Researcher: The target is a DUF488 domain-containing protein from Prevotellaceae, possibly just one domain of it. The site is mostly helical, with some loop residues at its edge.

The target sequence is MTLYTIGHSNLPVDTFWQILQRVGVTCVIDVRNQPVSRYTPQYNDDRLRTFIVRHGGHYLNFCRDFGPRHFDCIDSLGLVSYERVMQMPYFVQSAARVVRGLAAGYGVVLMCAEADPLMCHRFCLLGRYFQHIGVEVVHLLKDGRQRTQLSLEREMVAEYLRKGLLKPVAALFDPYTDADQLADAYRLKNAEIR

The starting binder, a nanobody, is DVQLQASGGGSVQAGGSLRLSCVASQNISTDVVQGWYRQVPGSQRERVALIWLEVAFYAGSVEGRFTISRDNAKNSIYLQMNNLKPEDSAVYYCRAGLFRAYWGQGTQVTVSS

Here is the predicted structure of the unmutated complex.
Amino acid sequence: MTLYTIGHSNLPVDTFWQILQRVGVTCVIDVRNQPVSRYTPQYNDDRLRTFIVRHGGHYLNFCRDFGPRHFDCIDSLGLVSYERVMQMPYFVQSAARVVRGLAAGYGVVLMCAEADPLMCHRFCLLGRYFQHIGVEVVHLLKDGRQRTQLSLEREMVAEYLRKGLLKPVAALFDPYTDADQLADAYRLKNAEIR
Amino acid sequence: DVQLQASGGGSVQAGGSLRLSCVASQNISTDVVQGWYRQVPGSQRERVALIWLEVAFYAGSVEGRFTISRDNAKNSIYLQMNNLKPEDSAVYYCRAGLFRAYWGQGTQVTVSS
């Protein structure tokens, strides 16, 4: 069971659709903060829905539940906590809708605007959650290449270790595990992406 | 806080079956992922089966042979293991949680050829 993500960037809509068709996607779920932009009007929700439906696909708007902003999940520092979002009933209910679609055989992509998954909540909120519950998450890049959630996690951890922002895992007598390290890396990433 | 107690391991011949049980000290909501992992000495723990909102996910190596289930009334999850192979030999651990994991103590499964 595989869930895709993509950032539409400034791609022509035909190029965006070609990338999706190579992996058998038929359902585009919008997870942007706002489904409109004056810079990429071809991706405004009305236009995008019309294009997708004309090409035999489905468009769903999950911007409220799966977007980057959650005013009900603000921590004491005024930052959105994605760990709190993952516990909210509305988030779990929307995740269940996605899993039902995948189980029914739909090819599904979560779409945001940002080209780099490491700079987008599609990685540190959505990819993290779906991989945790057992779904394979694959991020589509704007050039059509694919990166797994696992490979991006390794890249993120390696980068934060190089910057001295993350505690290394020691082999002996240290209770700090790879799982603890990964969770700390995600918290750093969440703080970078508002 | 949450205690997990795993049981049901043992020795079997290849092609045999075992049923693992994991009992929690308190109720665990169905939106909290529960599951089974296994570990061979010198290797990392690997995911075997997960259950979330009555949806089951399996490692490719066990799909079609293993079945995870949940009994909420007994605060328990189970792993039915059929057509066991020597490569299934490991210590099996149950796990619950999203960020902080609660682990059972493990139960040894040994499959002889």

Modeller: Both the structures and the changes in binding are computed, not measured. Numbering runs sequentially along each chain, without an antibody scheme. Swapped residues are the binder's, and each candidate is compared with the reference, the best design so far.

Researcher: Thr30 in CDR1 and Ala56 in CDR2 make no steady contact with the target. Is T30D+A56P bad news for binding?

Modeller: Yes, predicted binding is far worse. The nanobody docks differently, with Pro56 against target His58 and Asp30 still free. Proline may distort CDR2, but the two swaps cannot be separated.

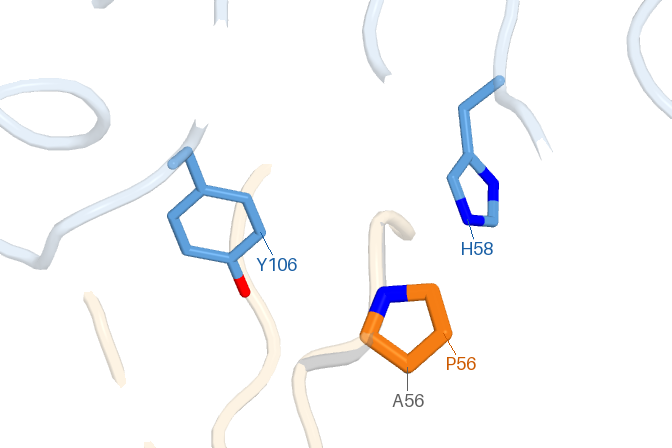
A56P near target His58 and Tyr106, designs superimposed, with the old side chain gray, the new one orange and target residues blue. In every panel, a dashed line is a polar contact in that particular model; the text goes by what most predictions agree on, which may be fewer bonds.

Researcher: Leu53 in CDR2 rests on target Val92. Is L53I a gain-of-affinity swap?

Modeller: No, it reduces predicted affinity. Ile53 loses Val92 and only grazes Ala96. Branching closer to the backbone probably suits this spot less well.

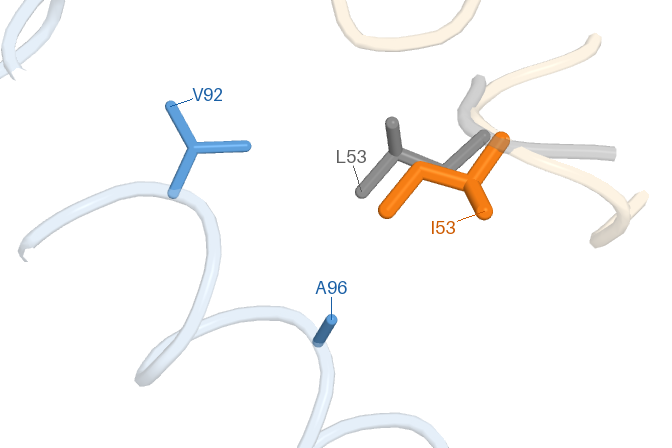
L53I with target Val92 and Ala96.

Researcher: Asp31 in CDR1 touches target Val92, and Leu98 in CDR3 lies against Tyr129 and His132. How does D31I+L98N compare with the reference?

Modeller: It falls far short in the prediction. No reliable binding arrangement emerges, so there are no contacts to explain why.

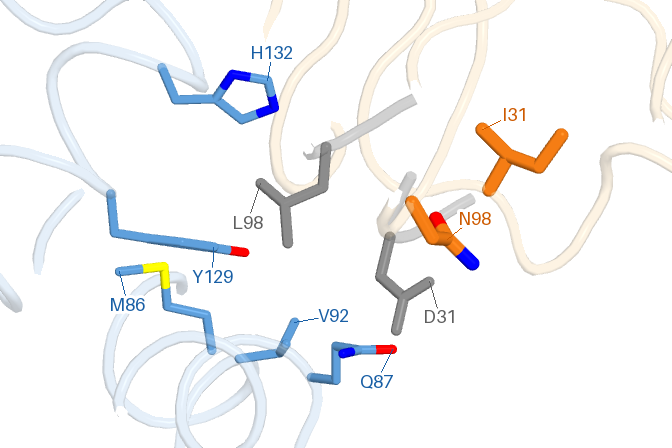
D31I+L98N overlaid on target Met86, Gln87, Val92, Tyr129 and His132.

Researcher: Beside Leu98, binder Phe99 covers target Glu83, Met86, Gln87 and Arg128. What does L98I+F99M do to binding?

Modeller: Negative, and strongly so in the model. The nanobody shifts, Ile98 just brushes target Ala103, and Met99 finds no lasting partner. The original pair probably helps anchor CDR3.

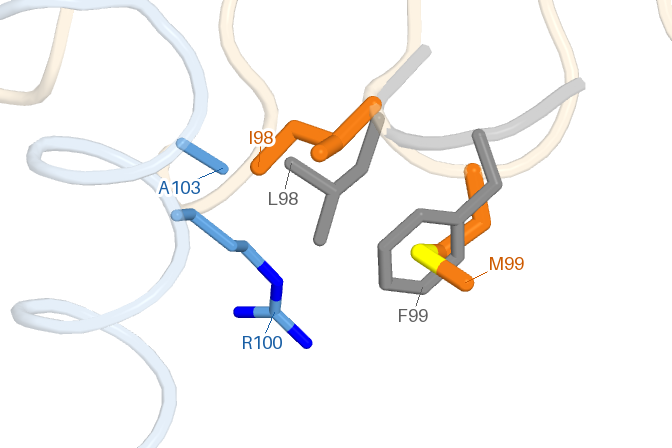
L98I+F99M near target Arg100 and Ala103, designs superimposed.

Researcher: Val33 in CDR1 sits on target His132 and Ile133, while Leu50 in CDR2 skims those and Gly134. Is V33R+L50I bad news?

Modeller: Yes, predicted binding is much worse, with no dependable docking. A long, charged arginine may not fit where valine sits, though L50I could contribute.

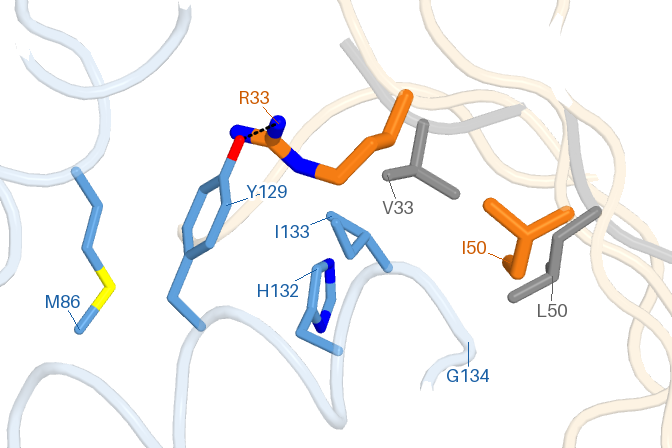
V33R+L50I with target Tyr129, His132, Ile133 and Gly134.

Researcher: Does L98Y alone, replacing the leucine against target Tyr129 and His132, gain affinity?

Modeller: No, predicted affinity drops sharply, and the model settles on no convincing complex. The tyrosine ring is plausibly too large for this space.

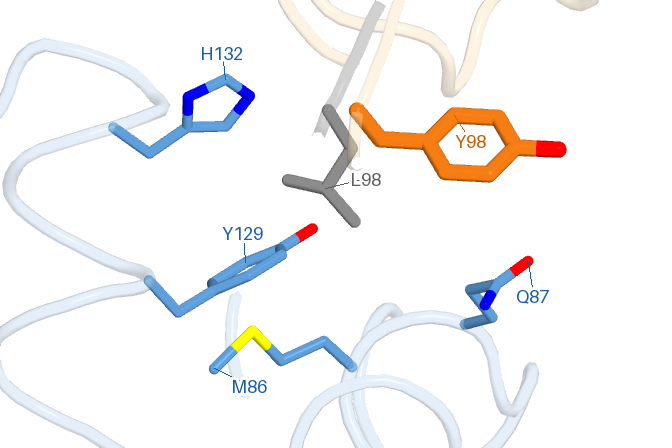
L98Y overlaid on target Met86, Gln87, Tyr129 and His132.

Researcher: How does L98S+F99I compare? It replaces both CDR3 side chains on the target patch that includes Met86 and His132.

Modeller: It is predicted to fall well below the reference, and its placement is uncertain. Shrinking both residues may remove too much packing surface.

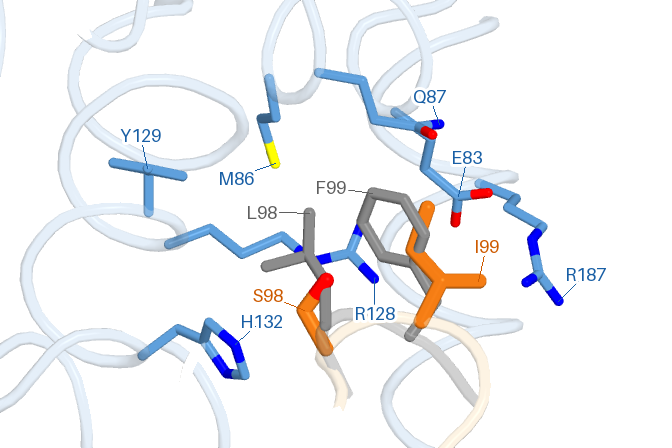
L98S+F99I overlaid on target Glu83, Met86, Arg128, Tyr129 and His132.

Researcher: In CDR1, Ser29 has no steady contact and Asp31 touches target Val92. What is the effect of S29P+D31S?

Modeller: Positive, by prediction, and this becomes the reference. Ser31 keeps the Val92 contact, while Pro29 stays clear of the target. Removing a charge beside a hydrophobic residue could help, as could stiffening the loop, but neither swap is isolated.

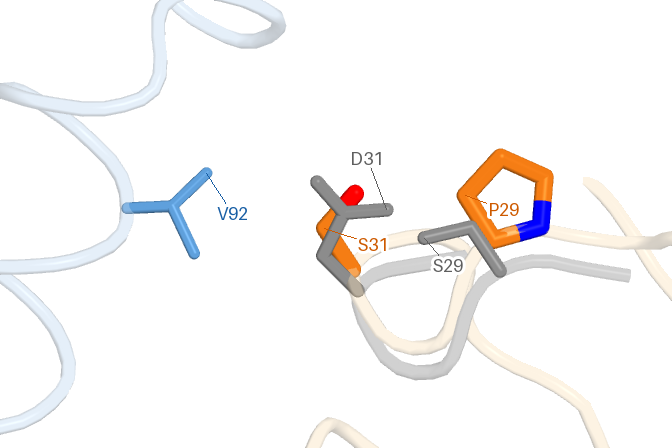
S29P+D31S with target Val92.

Researcher: Leu50 skims target His132 to Gly134, and the backbone of Gly97 in CDR3 hydrogen-bonds to His132. Is L50V+G97Q bad news?

Modeller: Yes, modelled binding is far weaker. Val50 only grazes Ile133, and Gln97 leans on His132 without the backbone bond. Binder Leu98 loses His132, and Phe99 loses Glu83 and Met86, suggesting that a side chain at 97 displaces CDR3.

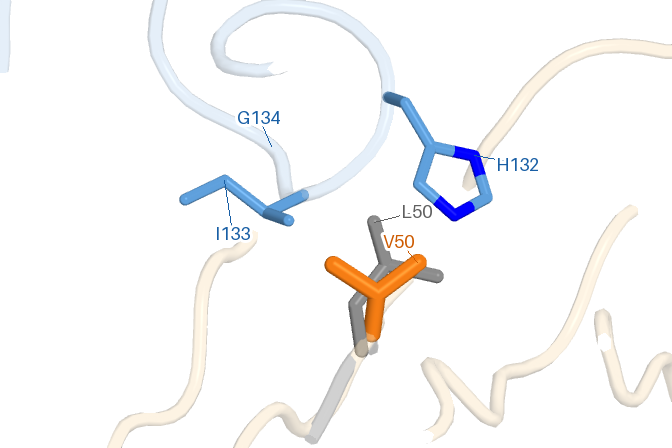
L50V with target His132, Ile133 and Gly134.

Researcher: Leu50 still makes those light contacts, and Leu98 now touches target Met86 and His132. Does L50S+L98H gain affinity?

Modeller: No, predicted affinity is about unchanged, so the reference stays. Ser50 hydrogen-bonds to the backbone of target Ile133, His98 only brushes His132, and binder Arg100 comes near the like-charged target Arg187. Gains and losses may cancel.

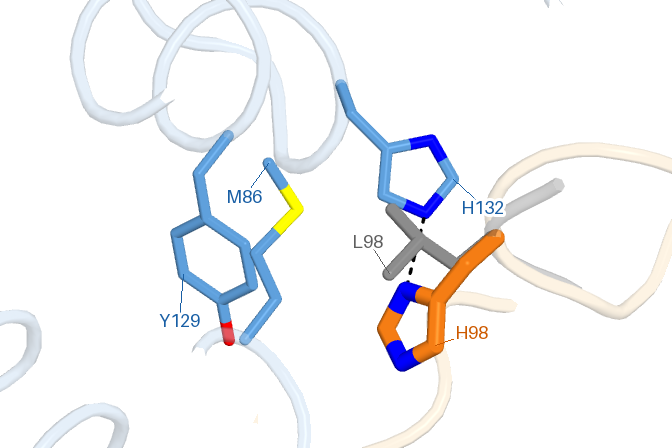
L98H with target Met86, Tyr129 and His132.

Researcher: Leu53 rests on target Val92, and Phe99 on Glu83, Met86 and Arg128. How does L53Q+F99L compare?

Modeller: It falls short of the reference in predicted affinity. Gln53 still reaches Val92, but Leu99 keeps only Glu83. Lost ring coverage is a plausible cause, as is a polar group against valine.

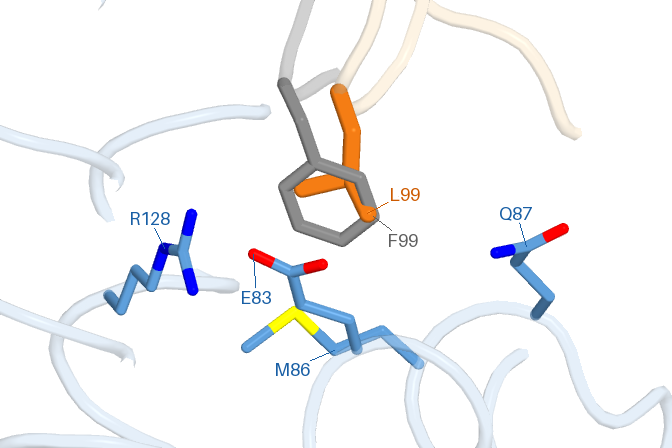
F99L with target Glu83, Met86, Gln87 and Arg128.

Researcher: Val55 in CDR2 contacts target Val99. What is the effect of V55F?

Modeller: Positive in the prediction, making this the new reference. Phe55 spans target Val99 and Arg100, and binder Glu54 gains a salt bridge to that arginine. The larger ring probably extends the packing and helps position the charged pair.

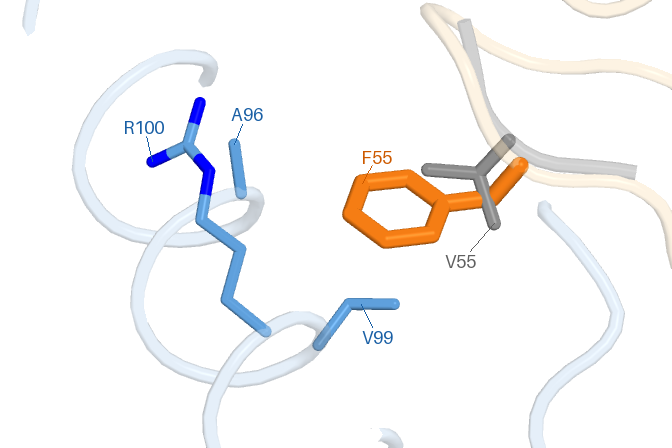
V55F with target Ala96, Val99 and Arg100.

Researcher: In this reference, Leu98 touches target Met86, Tyr129 and His132. Is L98Q bad news?

Modeller: No, it is predicted to be neither good nor bad, and leucine stays. Gln98 retains only His132. Size and shape may matter more here than hydrophobicity.

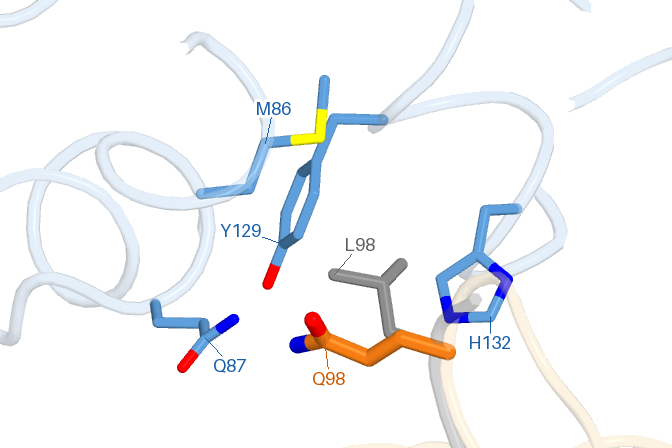
L98Q with target Met86, Gln87, Tyr129 and His132.

Researcher: Ser31 touches target Val92, and Phe99 now lies on Glu83 and Gln87. Does S31D+F99Y gain affinity?

Modeller: No, predicted affinity falls steeply. Asp31 grazes target His132 and Ile133, and Tyr99 grazes Leu150, both away from their former partners. The starting design docks with Asp31, which casts suspicion on the added hydroxyl, though it is not tested alone.

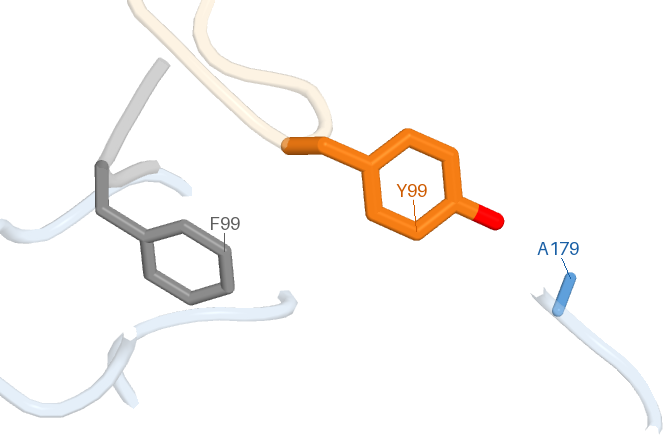
F99Y near target Ala179, designs superimposed.

Researcher: Trp52 in CDR2 contacts target Val92, Ala95, Ala96, Val99 and Ile133, and both stacks against and hydrogen-bonds to Tyr129. Ser31 touches Val92. How does S31G+W52H compare?

Modeller: It trails the reference by a wide predicted margin, without a trustworthy docking. Histidine is probably too small and polar for this hydrophobic patch, and glycine may also loosen CDR1.

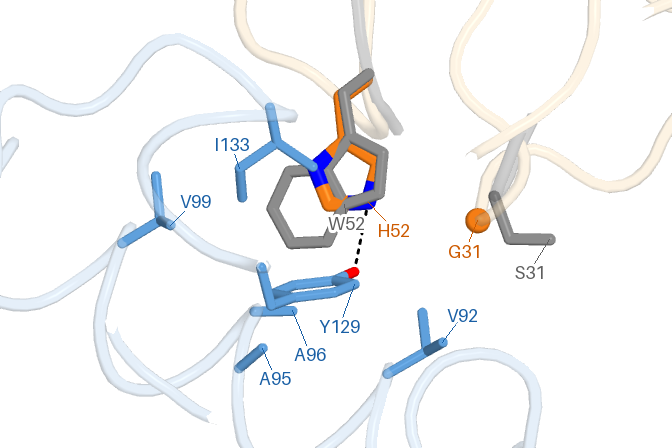
S31G+W52H with target Val92, Ala95, Ala96, Val99, Tyr129 and Ile133.

Researcher: Phe57 in CDR2 lies on target Met1, Ile133, Gly134 and Val135. What does F57W do?

Modeller: Negative, as modelled. Trp57 keeps Ile133 and Gly134 and hydrogen-bonds to the Gly134 backbone, but loses Met1 and Val135. The bond apparently does not repay the lost packing.

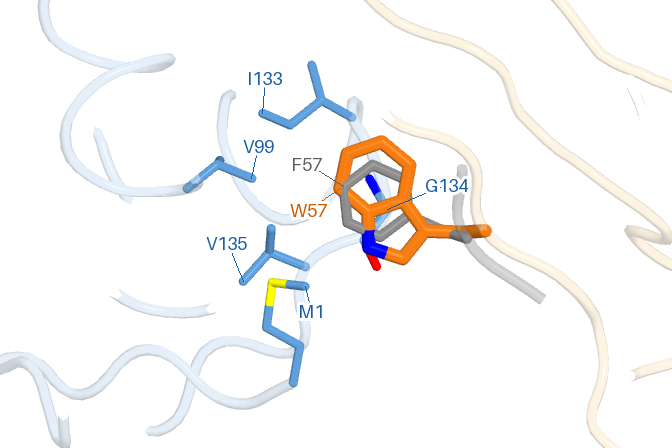
F57W with target Met1, Ile133, Gly134 and Val135.

Researcher: Leu50 lightly touches target His132, Ile133 and Gly134. Is L50F bad news?

Modeller: Yes, predicted binding is much poorer. Phe50 only skims Gly134. Since serine is tolerated alongside L98H, excess bulk seems the likely trouble.

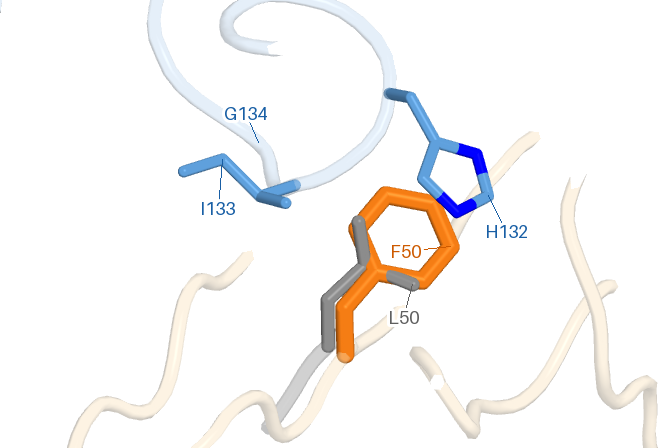
L50F with target His132, Ile133 and Gly134.

Researcher: Gly97 bonds to target His132 through its backbone, and Phe99 lies on Glu83 and Gln87. Does G97R+F99L gain affinity?

Modeller: No, it lowers predicted affinity. Arg97 rests on His132 without that bond, and Leu99 hardly reaches Gln87. Binder Leu98 loses Met86 and His132, and framework Arg47 loses its hydrogen bond to the target's Gln131 backbone. Again CDR3 seems displaced, though either swap could be responsible.

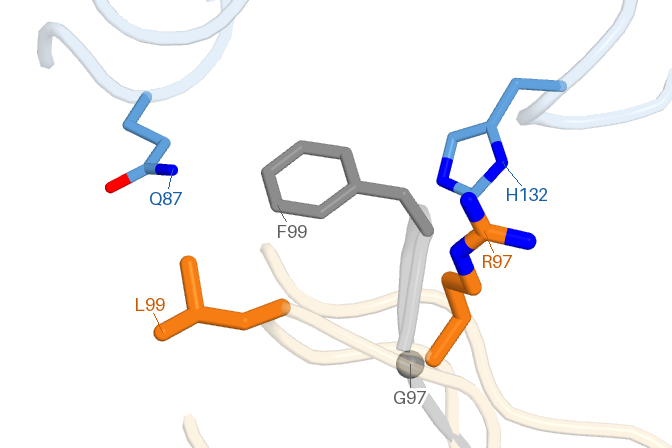
G97R+F99L near target Gln87 and His132, designs superimposed.

Researcher: Which design is best overall?

Modeller: The one carrying S29P+D31S+V55F. It is predicted to bind far better than the start, with a confidently modelled interface.

Its sequence is DVQLQASGGGSVQAGGSLRLSCVASQNIPTSVVQGWYRQVPGSQRERVALIWLEFAFYAGSVEGRFTISRDNAKNSIYLQMNNLKPEDSAVYYCRAGLFRAYWGQGTQVTVSS

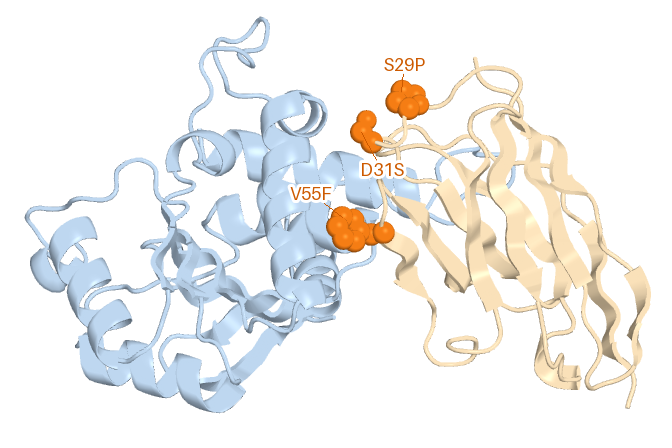
The final complex, target pale blue and binder pale orange, with side chains that differ from the start as orange spheres.

Researcher: What does this target want from a binder?

Modeller: The predictions favor hydrophobic CDR2 side chains: Trp52 across the target patch from Val92 to Ile133, Leu53 on Val92, and Phe57 on Met1 and the Gly134 loop. Phe55 adds coverage of target Val99 and Arg100, with binder Glu54 pairing with that arginine.

Around target His132, they favor a compact Val33, Gly97 with its backbone bond, and Arg47 reaching the neighboring Gln131 backbone. Binder position 98 takes leucine or glutamine, with Phe99 beside it on target Glu83 and Gln87. In CDR1, Pro29 and a small, neutral Ser31 are favored as a pair.

The swaps to avoid are large rings at 50 or 98, isoleucine at 53 and tryptophan at 57. Every candidate replacing Val33, Trp52, Gly97 or Phe99 also loses predicted affinity, though always alongside a second swap.